The target is a cytoplasmic protein, or possibly one domain of it, with the sequence: MTISERTETFFGKTVQDYEGGAVTGGPGVVHRLVLDYDDDRSLVALLDEYLAQVDPGQLEALILGRWNEPHDDGPDPVLDRLAELAPQLPRLKALFVGDMTYEECEISWIIQGTRYGHLLQAFPQLEVLRIRGATSLEWQPLTHANLRELTIESGGLPSEIAKALAESSFPALTHLELWLGTDGYGFDGDVALYRQVLATLRTPTLRVLGLRDSEIADDLAVWLAGESWVASLYTLDLSLGTIGDAGAKALLASPHVASLKRLDLSHHYISEPLQAQLRAAIPGVVLDDAQDSGDDDDRYVAVGE

Its binding site is made almost entirely of loops. Acidic residues cluster at D36–D40, E69–D72, E103–E106, D183 and D296–E305, interspersed with H71, several tyrosines and the helical residue W109.

The starting binder is a 64-residue minibinder of two helices, rich in arginine and lysine: SRRKRKRLRKAFRTFFKSLGFLSRLMQYFRRKGKFNRRARIRARRVFLRIVRRFFKQLRKILSR

In silico complex, binder last:
């Protein structure tokens, strides 16, 4: 599987691309600032052109699509420009950085930024941060009072990012979603590390936890099946990874998952008998996209490139 | 024209960069002893996507 679909909604708004020229669309639109592969402008120049046409004091959400040369360079210039402009953007609450389909740049080949600590400090009112791509990503430990949703989508999330998250504090956090991926693209974490991440980041208001696209999905399921705080979630999302019968058995035996509105196990290697047992025991379970084990017992995550 | 040449250079640069990433993916599967039928199918799909993107870019350049 790859990211083939454009993002259609973000922060409750309809997405429209902005590639330069006159800004169109009304209230209820969020713009994805995007350069074509052959564009000579910087994304900084496109941002400045965009902000000259809108009321920056009323802007609530922004999407940063393809920048110049995402196979080689990250978004730090545009992240730094946004931080510079922060006094003019007092209502910016939601930012998505790296909204690219495989046609624009494959998720694991996006060079990401190193300036997210600086960015978040410049926007203390920010509520939603979504990041696609984790190659060369750097994260600085920080406290941020208003961040409610953090999503990092990757084909391989380095343990250095998880360690920095385990040293961060987001007291308003309601949604944490991490795509862990495989060691082919830099995943080198384990359950003990993600236990530390949740020990630090879990809040009384956490309602959605996603540890998705994981090559260690069975181990994550075994761990989470034993955690009583899981019963307080609305959604536990272990989809897109390699979960099989070991994880399924642990979830089936757990007293903590039946109350979940959603237990998403889509893209899985679970046997038909255990699927039937999960459906009978856990009303919120989602078991879409059953994978064929094939001849070689190898399991693959859904998103790599 | 000068602008068309620049666009062609960017399209070829993206193409060869993408082939480099695919080569590293295939090397990874070989080193892990996992270059099986599924890995070969995946590599072929990635290759075809790289090729389709390249020709889409070329068609756009030549239609201008």
């Amino acid at each position: 599987m790859t990211i083939s679909e454009r993002t259609e909604t973000f922060f409750g708004k309809t997405v429209q691309d902005y590639e330069g020229g006159a800004v169109t669309g009304g209230p209820g639109v969020v713009h994805r600032l995007v350069l074509d592969y052959d564009d000579d402008r910087s994304l900084v120049a496109l941002l400045d052109e965009y902000l000259a046409q809108v009321d920056p004091g009323q802007l609530e959400a922004l999407i940063l699509g393809r920048w110049n040369e995402p196979h080689d360079d990250g978004p730090d210039p545009v992240l730094d420009r946004l931080a510079e402009l922060a006094p003019q953007l007092p209502r910016l609450k939601a930012l998505f950085v790296g909204d690219m389909t495989y046609e624009e740049c494959e998720i694991s080949w996006i060079i990401q930024g190193t300036r997210y600590g600086h960015l978040l400090q410049a926007f203390p009112q920010l509520e939603v941060l979504r990041i696609r791509g984790a190659t060369s990503l750097e994260w600085q430990p920080l406290t941020h009072a208003n961040l409610r949703e953090l999503t990092i989508e990757s084909g391989g999330l380095p343990s250095e990012i998880a360690k920095a998250l385990a040293e961060s504090s987001f007291p308003a956090l309601t949604h944490l979603e991490l795509w862990l991926g495989t060691d082919g693209y830099g995943f080198d974490g384990d359950v003990a590390l993600y236990r530390q991440v949740l020990a630090t980041l879990r809040t009384p208001t956490l309602r959605v936890l996603g540890l998705r696209d994981s090559e260690i999905a069975d181990d994550l399921a075994v761990w989470l099946a034993g955690e009583s705080w899981v019963a307080s979630l609305y959604t536990l999302d272990l989809s897109l990874g390699t979960i099989g019968d070991a994880g399924a058995k642990a979830l089936l035996a757990s007293p903590h998952v039946a109350s979940l509105k959603r237990l998403d196990l889509s893209h899985h290697y679970i046997s038909e008998p255990l699927q039937a047992q999960l459906r009978a025991a856990i009303p919120g379970v989602v078991l879409d996209d059953a994978q064929d084990s094939g001849d070689d017992d190898d399991r693959y995550v859904a998103v790599g490139e | 024209s000068r602008r068309k040449r620049k666009r062609l250079r960017k399209a070829f640069r993206t193409f060869f960069k993408s082939l480099g990433f695919l080569s590293r993916l295939m090397q990874y599967f070989r080193r892990k002893g996992k270059f099986n039928r599924r890995a070969r199918i995946r590599a072929r799909r990635v290759f075809l996507r790289i090729v389709r993107r390249f020709f889409k870019q070329l068609r756009k350049i030549l239609s201008r």

All structures and binding effects described here come from computational prediction, not from experiment. Each mutant is compared with its parent, the best design at that point.

In terms of predicted binding, R38Q/R42S/R53Y/I61A is a large step backward. In the parent, binder R38 hydrogen-bonds to the target backbone at D292 and D298, R42 and R53 pair with target E305 and E106, and I61 rests against target Y37. The mutant has no reliable bound model, perhaps because so much of the second helix's interface changes at once.

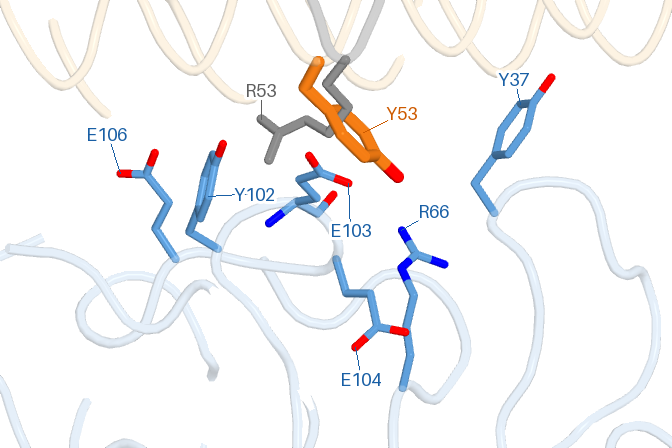
R53Y near target Y102, E103 and E106, with the old side chain in gray, the new one in orange and target residues in blue. Dashes in these pictures mark polar contacts in a single prediction; the text goes by what most predictions agree on, which may be fewer bonds.

The Q57E variant is predicted to be a much weaker binder than the parent. Binder Q57 lies against target Y37, whereas the glutamate version cannot be placed with confidence. The shape barely changes, so repulsion from target D36 and D38 is a likely cause.

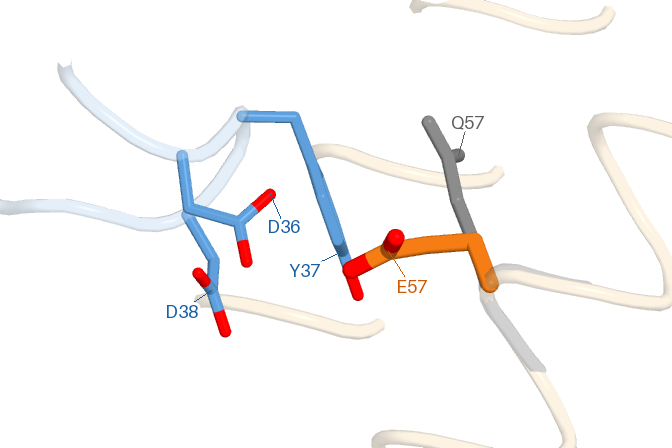
Q57E, laid onto the parent's pose, beside target D36, Y37 and D38.

R38N/I50K pushes modelled binding downward. Binder N38 only grazes the loop that arginine hydrogen-bonded to, and K50 trades packing on target W109 for salt bridges to target E106 and E305. Binder Y28 also loses its hydrogen bond to target D183. The new charge pairs apparently do not cover the losses.

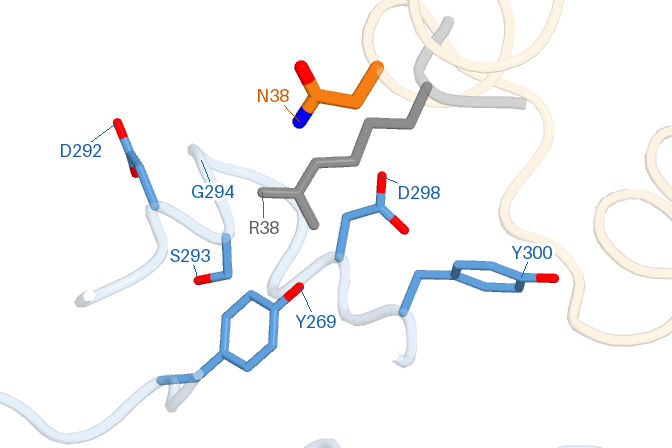
R38N beside target D292, S293, D298 and Y300.

For K10H, the prediction is sharply reduced binding. On the first helix, binder K10 forms a salt bridge with target D40 and a hydrogen bond to the backbone of target D39. With histidine, no dependable pose emerges. Being shorter and mostly neutral, it probably cannot replace lysine against this acidic loop.

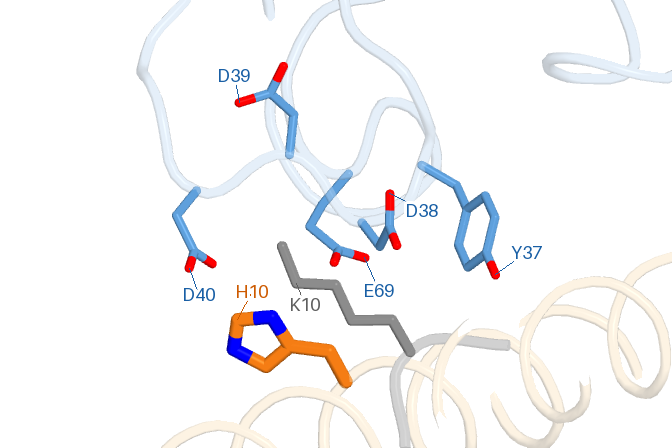
K10H near target D38, D39, D40 and E69.

S18F appears to help binding in the model, and becomes the parent. Serine at this first-helix position scarcely reaches target H71 and W109, while phenylalanine packs against both, plausibly filling a gap between their rings. Binder K10 also switches from target D39 and D40 to target E69 and the backbone of Y37.

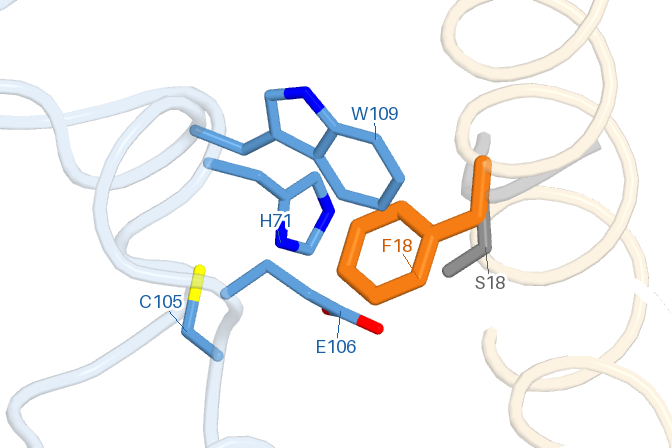
S18F beside target H71 and W109.

In predicted binding, F21Y/K32Q/K34L/R53Y is a major setback. It adds a hydroxyl to the binder ring that lies on target H71 and W109, and removes basic side chains that engaged target D183, D297 and E106. The resulting pose is too uncertain to single out a cause.

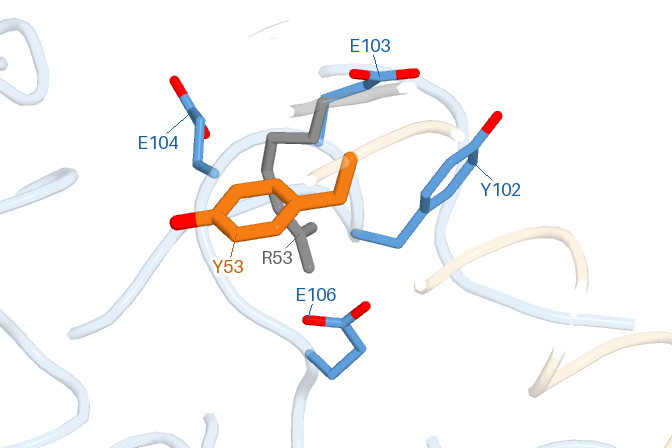
R53Y, laid onto the parent's pose, near target Y102, E103 and E106.

The R3L/K56S variant is computed to bind about as well as the parent, which is retained. Binder R3 and K56 give up salt bridges to target D40 and E103, while binder K6 picks up D40. These peripheral charge pairs seem dispensable or replaceable.

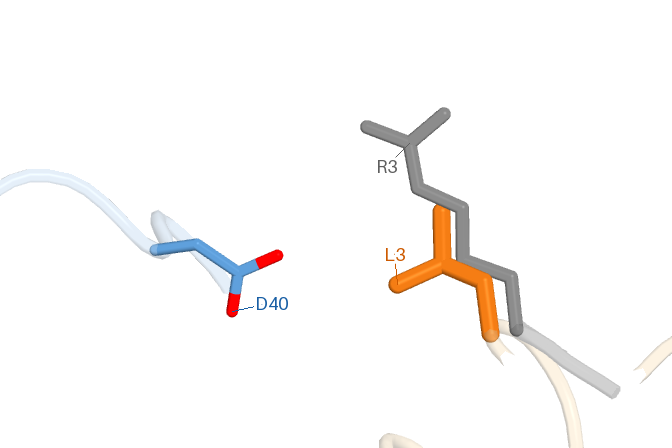
R3L near target D40.

K34Y/R38L/R49H/I50T drives predicted binding steeply downward. In the parent, binder K34 and R38 hold the target loop around D297 and D298, R49 pairs with target E106, and I50 covers target W109. No trustworthy complex is obtained, possibly because both charge pairing and hydrophobic cover are reduced.

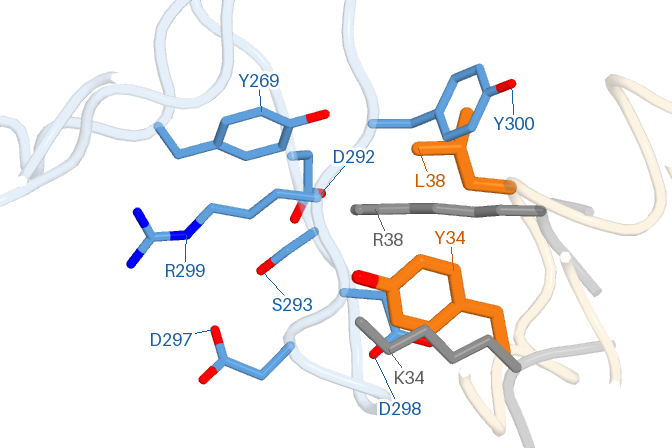
R38L and K34Y near target D292, D297, D298 and Y300.

For T14R/F18V/L25E/I50L, the model calls for greatly reduced binding. Binder R14, replacing a threonine that lay on target H71, pairs with target E69 but approaches the like charge of target R66. The pose shifts, and binder K10 loses its hold on target Y37 and E69. Binder V18 and L50 still reach target W109, although valine offers less surface than phenylalanine, and E25 brings an acid to a position that faced target E305. Any of these could contribute.

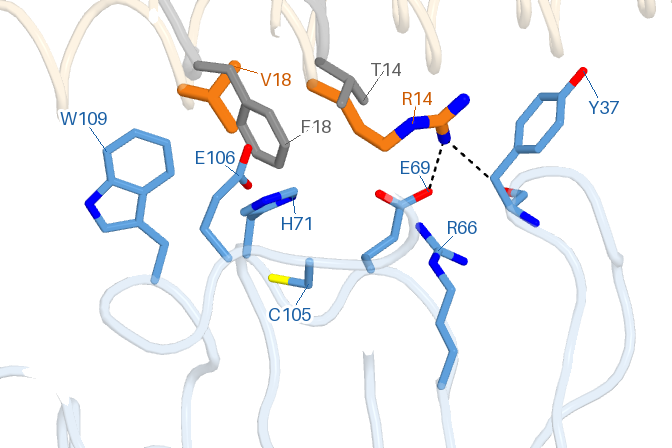
F18V and T14R near target R66, E69, H71 and W109.

K10H/R64K seems to hurt modelled binding badly. This time binder H10 stays on target Y37 and E69, but a hydrogen bond replaces the salt bridge to E69. Near the binder's other end, K64 fails to keep arginine's salt bridge with target D38. Together with the K10H single mutant, this suggests that position 10 needs lysine's charge or reach.

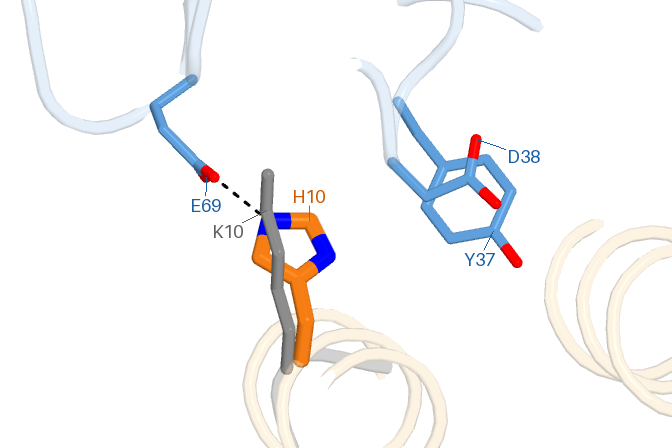
K10H beside target Y37, D38 and E69.

In terms of predicted binding, R13K/Y28H/V46K/R52I falls far below the parent. Binder K13 keeps target D72 but loses E69, H28 preserves the contacts with target D183 and G184, and I52 gives up only a faint contact. Binder K46 pairs with target E106 and lies against target W109, where its charge may be poorly tolerated. The contacts do not clearly explain so large a drop.

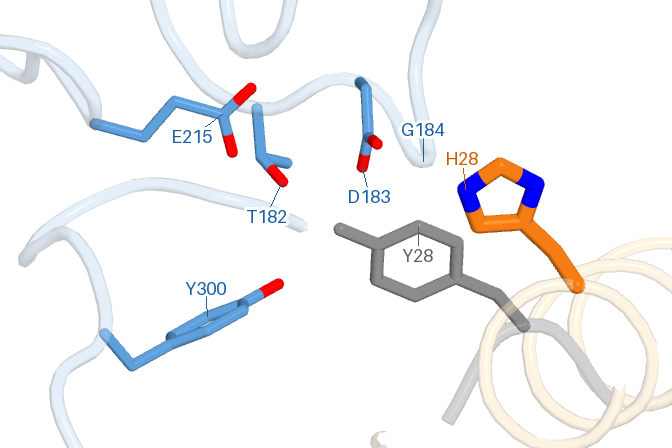
Y28H beside target D183 and G184.

The L25G/K34L/R49F/K60R variant is expected to bind far more weakly than the parent, and has no well-defined pose. Glycine removes the binder side chain that lay on target E305 and may loosen the first helix. Binder F49 cannot form arginine's salt bridge to target E106, and the positions facing target D297 and D36 also change, so the cause is unresolved.

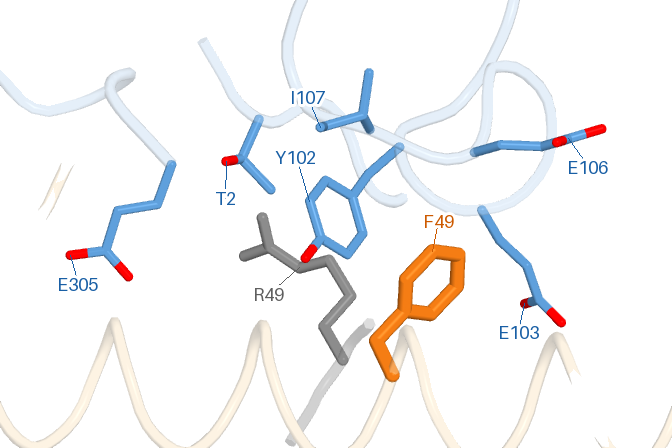
R49F near target T2, Y102 and E106.

R45D/R53V moves predicted binding upward, and the mutant becomes the parent. Binder position 45 makes no lasting target contact with either residue. At position 53, arginine's salt bridge to target E106 and hydrogen bond to the Y102 backbone give way to valine packing on target Y102 and E103. A compact nonpolar group may fit better here, although neither substitution is tested alone. The gain comes even as binder R3 and R13 lose their salt bridges.

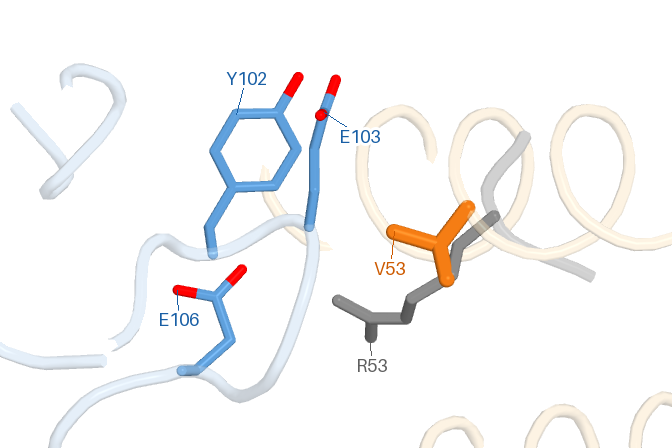
R53V beside target Y102, E103 and E106.

For F29Q/R38S/R52Y/Q57N, the prediction is enhanced binding, and all four substitutions are kept. Binder S38 still lies against target D298 and adds side-chain and backbone hydrogen bonds to target D296. Binder Y52 extends its packing from target Y102 to E103, and N57 stays on target Y37 while gaining a backbone hydrogen bond. Binder Q29 largely lets go of target Y300, and R42 moves from target E305 to D298. The added hydrogen bonds and packing plausibly outweigh the losses, but the credit cannot be divided.

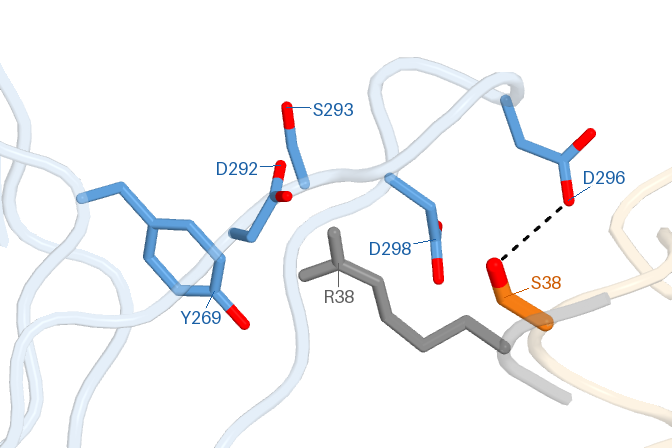
R38S beside target D296 and D298.

The best design overall carries S18F/F29Q/R38S/R45D/R52Y/R53V/Q57N, has a confidently modelled interface and is predicted to bind far better than the start: SRRKRKRLRKAFRTFFKFLGFLSRLMQYQRRKGKFNRSARIRARDVFLRIVYVFFKNLRKILSR

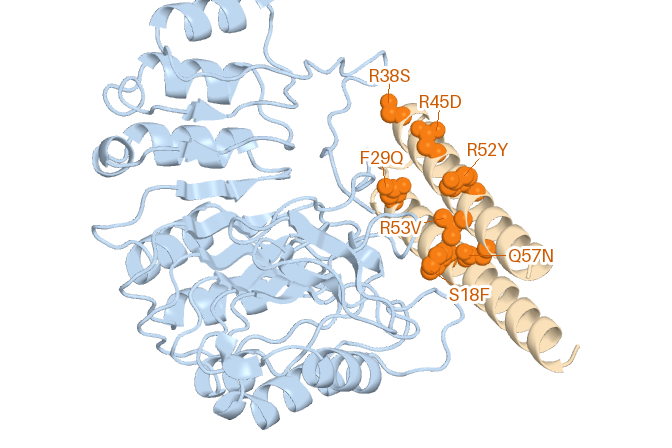
The final complex, with the target in pale blue, the binder in pale orange and side chains that differ from the start as orange spheres.

For this target, the predictions favor a hydrophobic center surrounded by well-placed positive charges. Binder F18 and F21 cover target H71 and W109, with V46 and I50 also on W109. A large ring at position 18 is the only gain traced to a single substitution. Among the charges, binder K10, facing target E69, has the strongest support. The best design also pairs binder R7, K17, K34, R42, R49 and K60 with target D38, D72, D183, D298, E106 and D36, respectively, and keeps binder Y28 hydrogen-bonded to target D183.

More positive charge is not always favored. Within combined mutants, the predictions prefer binder Y52 and V53 against target Y102 and E103, a small hydrogen-bonding S38 at target D296, and a neutral amide at position 57 on target Y37. They argue most directly against histidine at binder position 10 and glutamate at 57. More tentatively, since these substitutions come only in groups, they discourage lysine at 46 or 50 beside target W109, tyrosine at 53, and the loss of arginine at 49.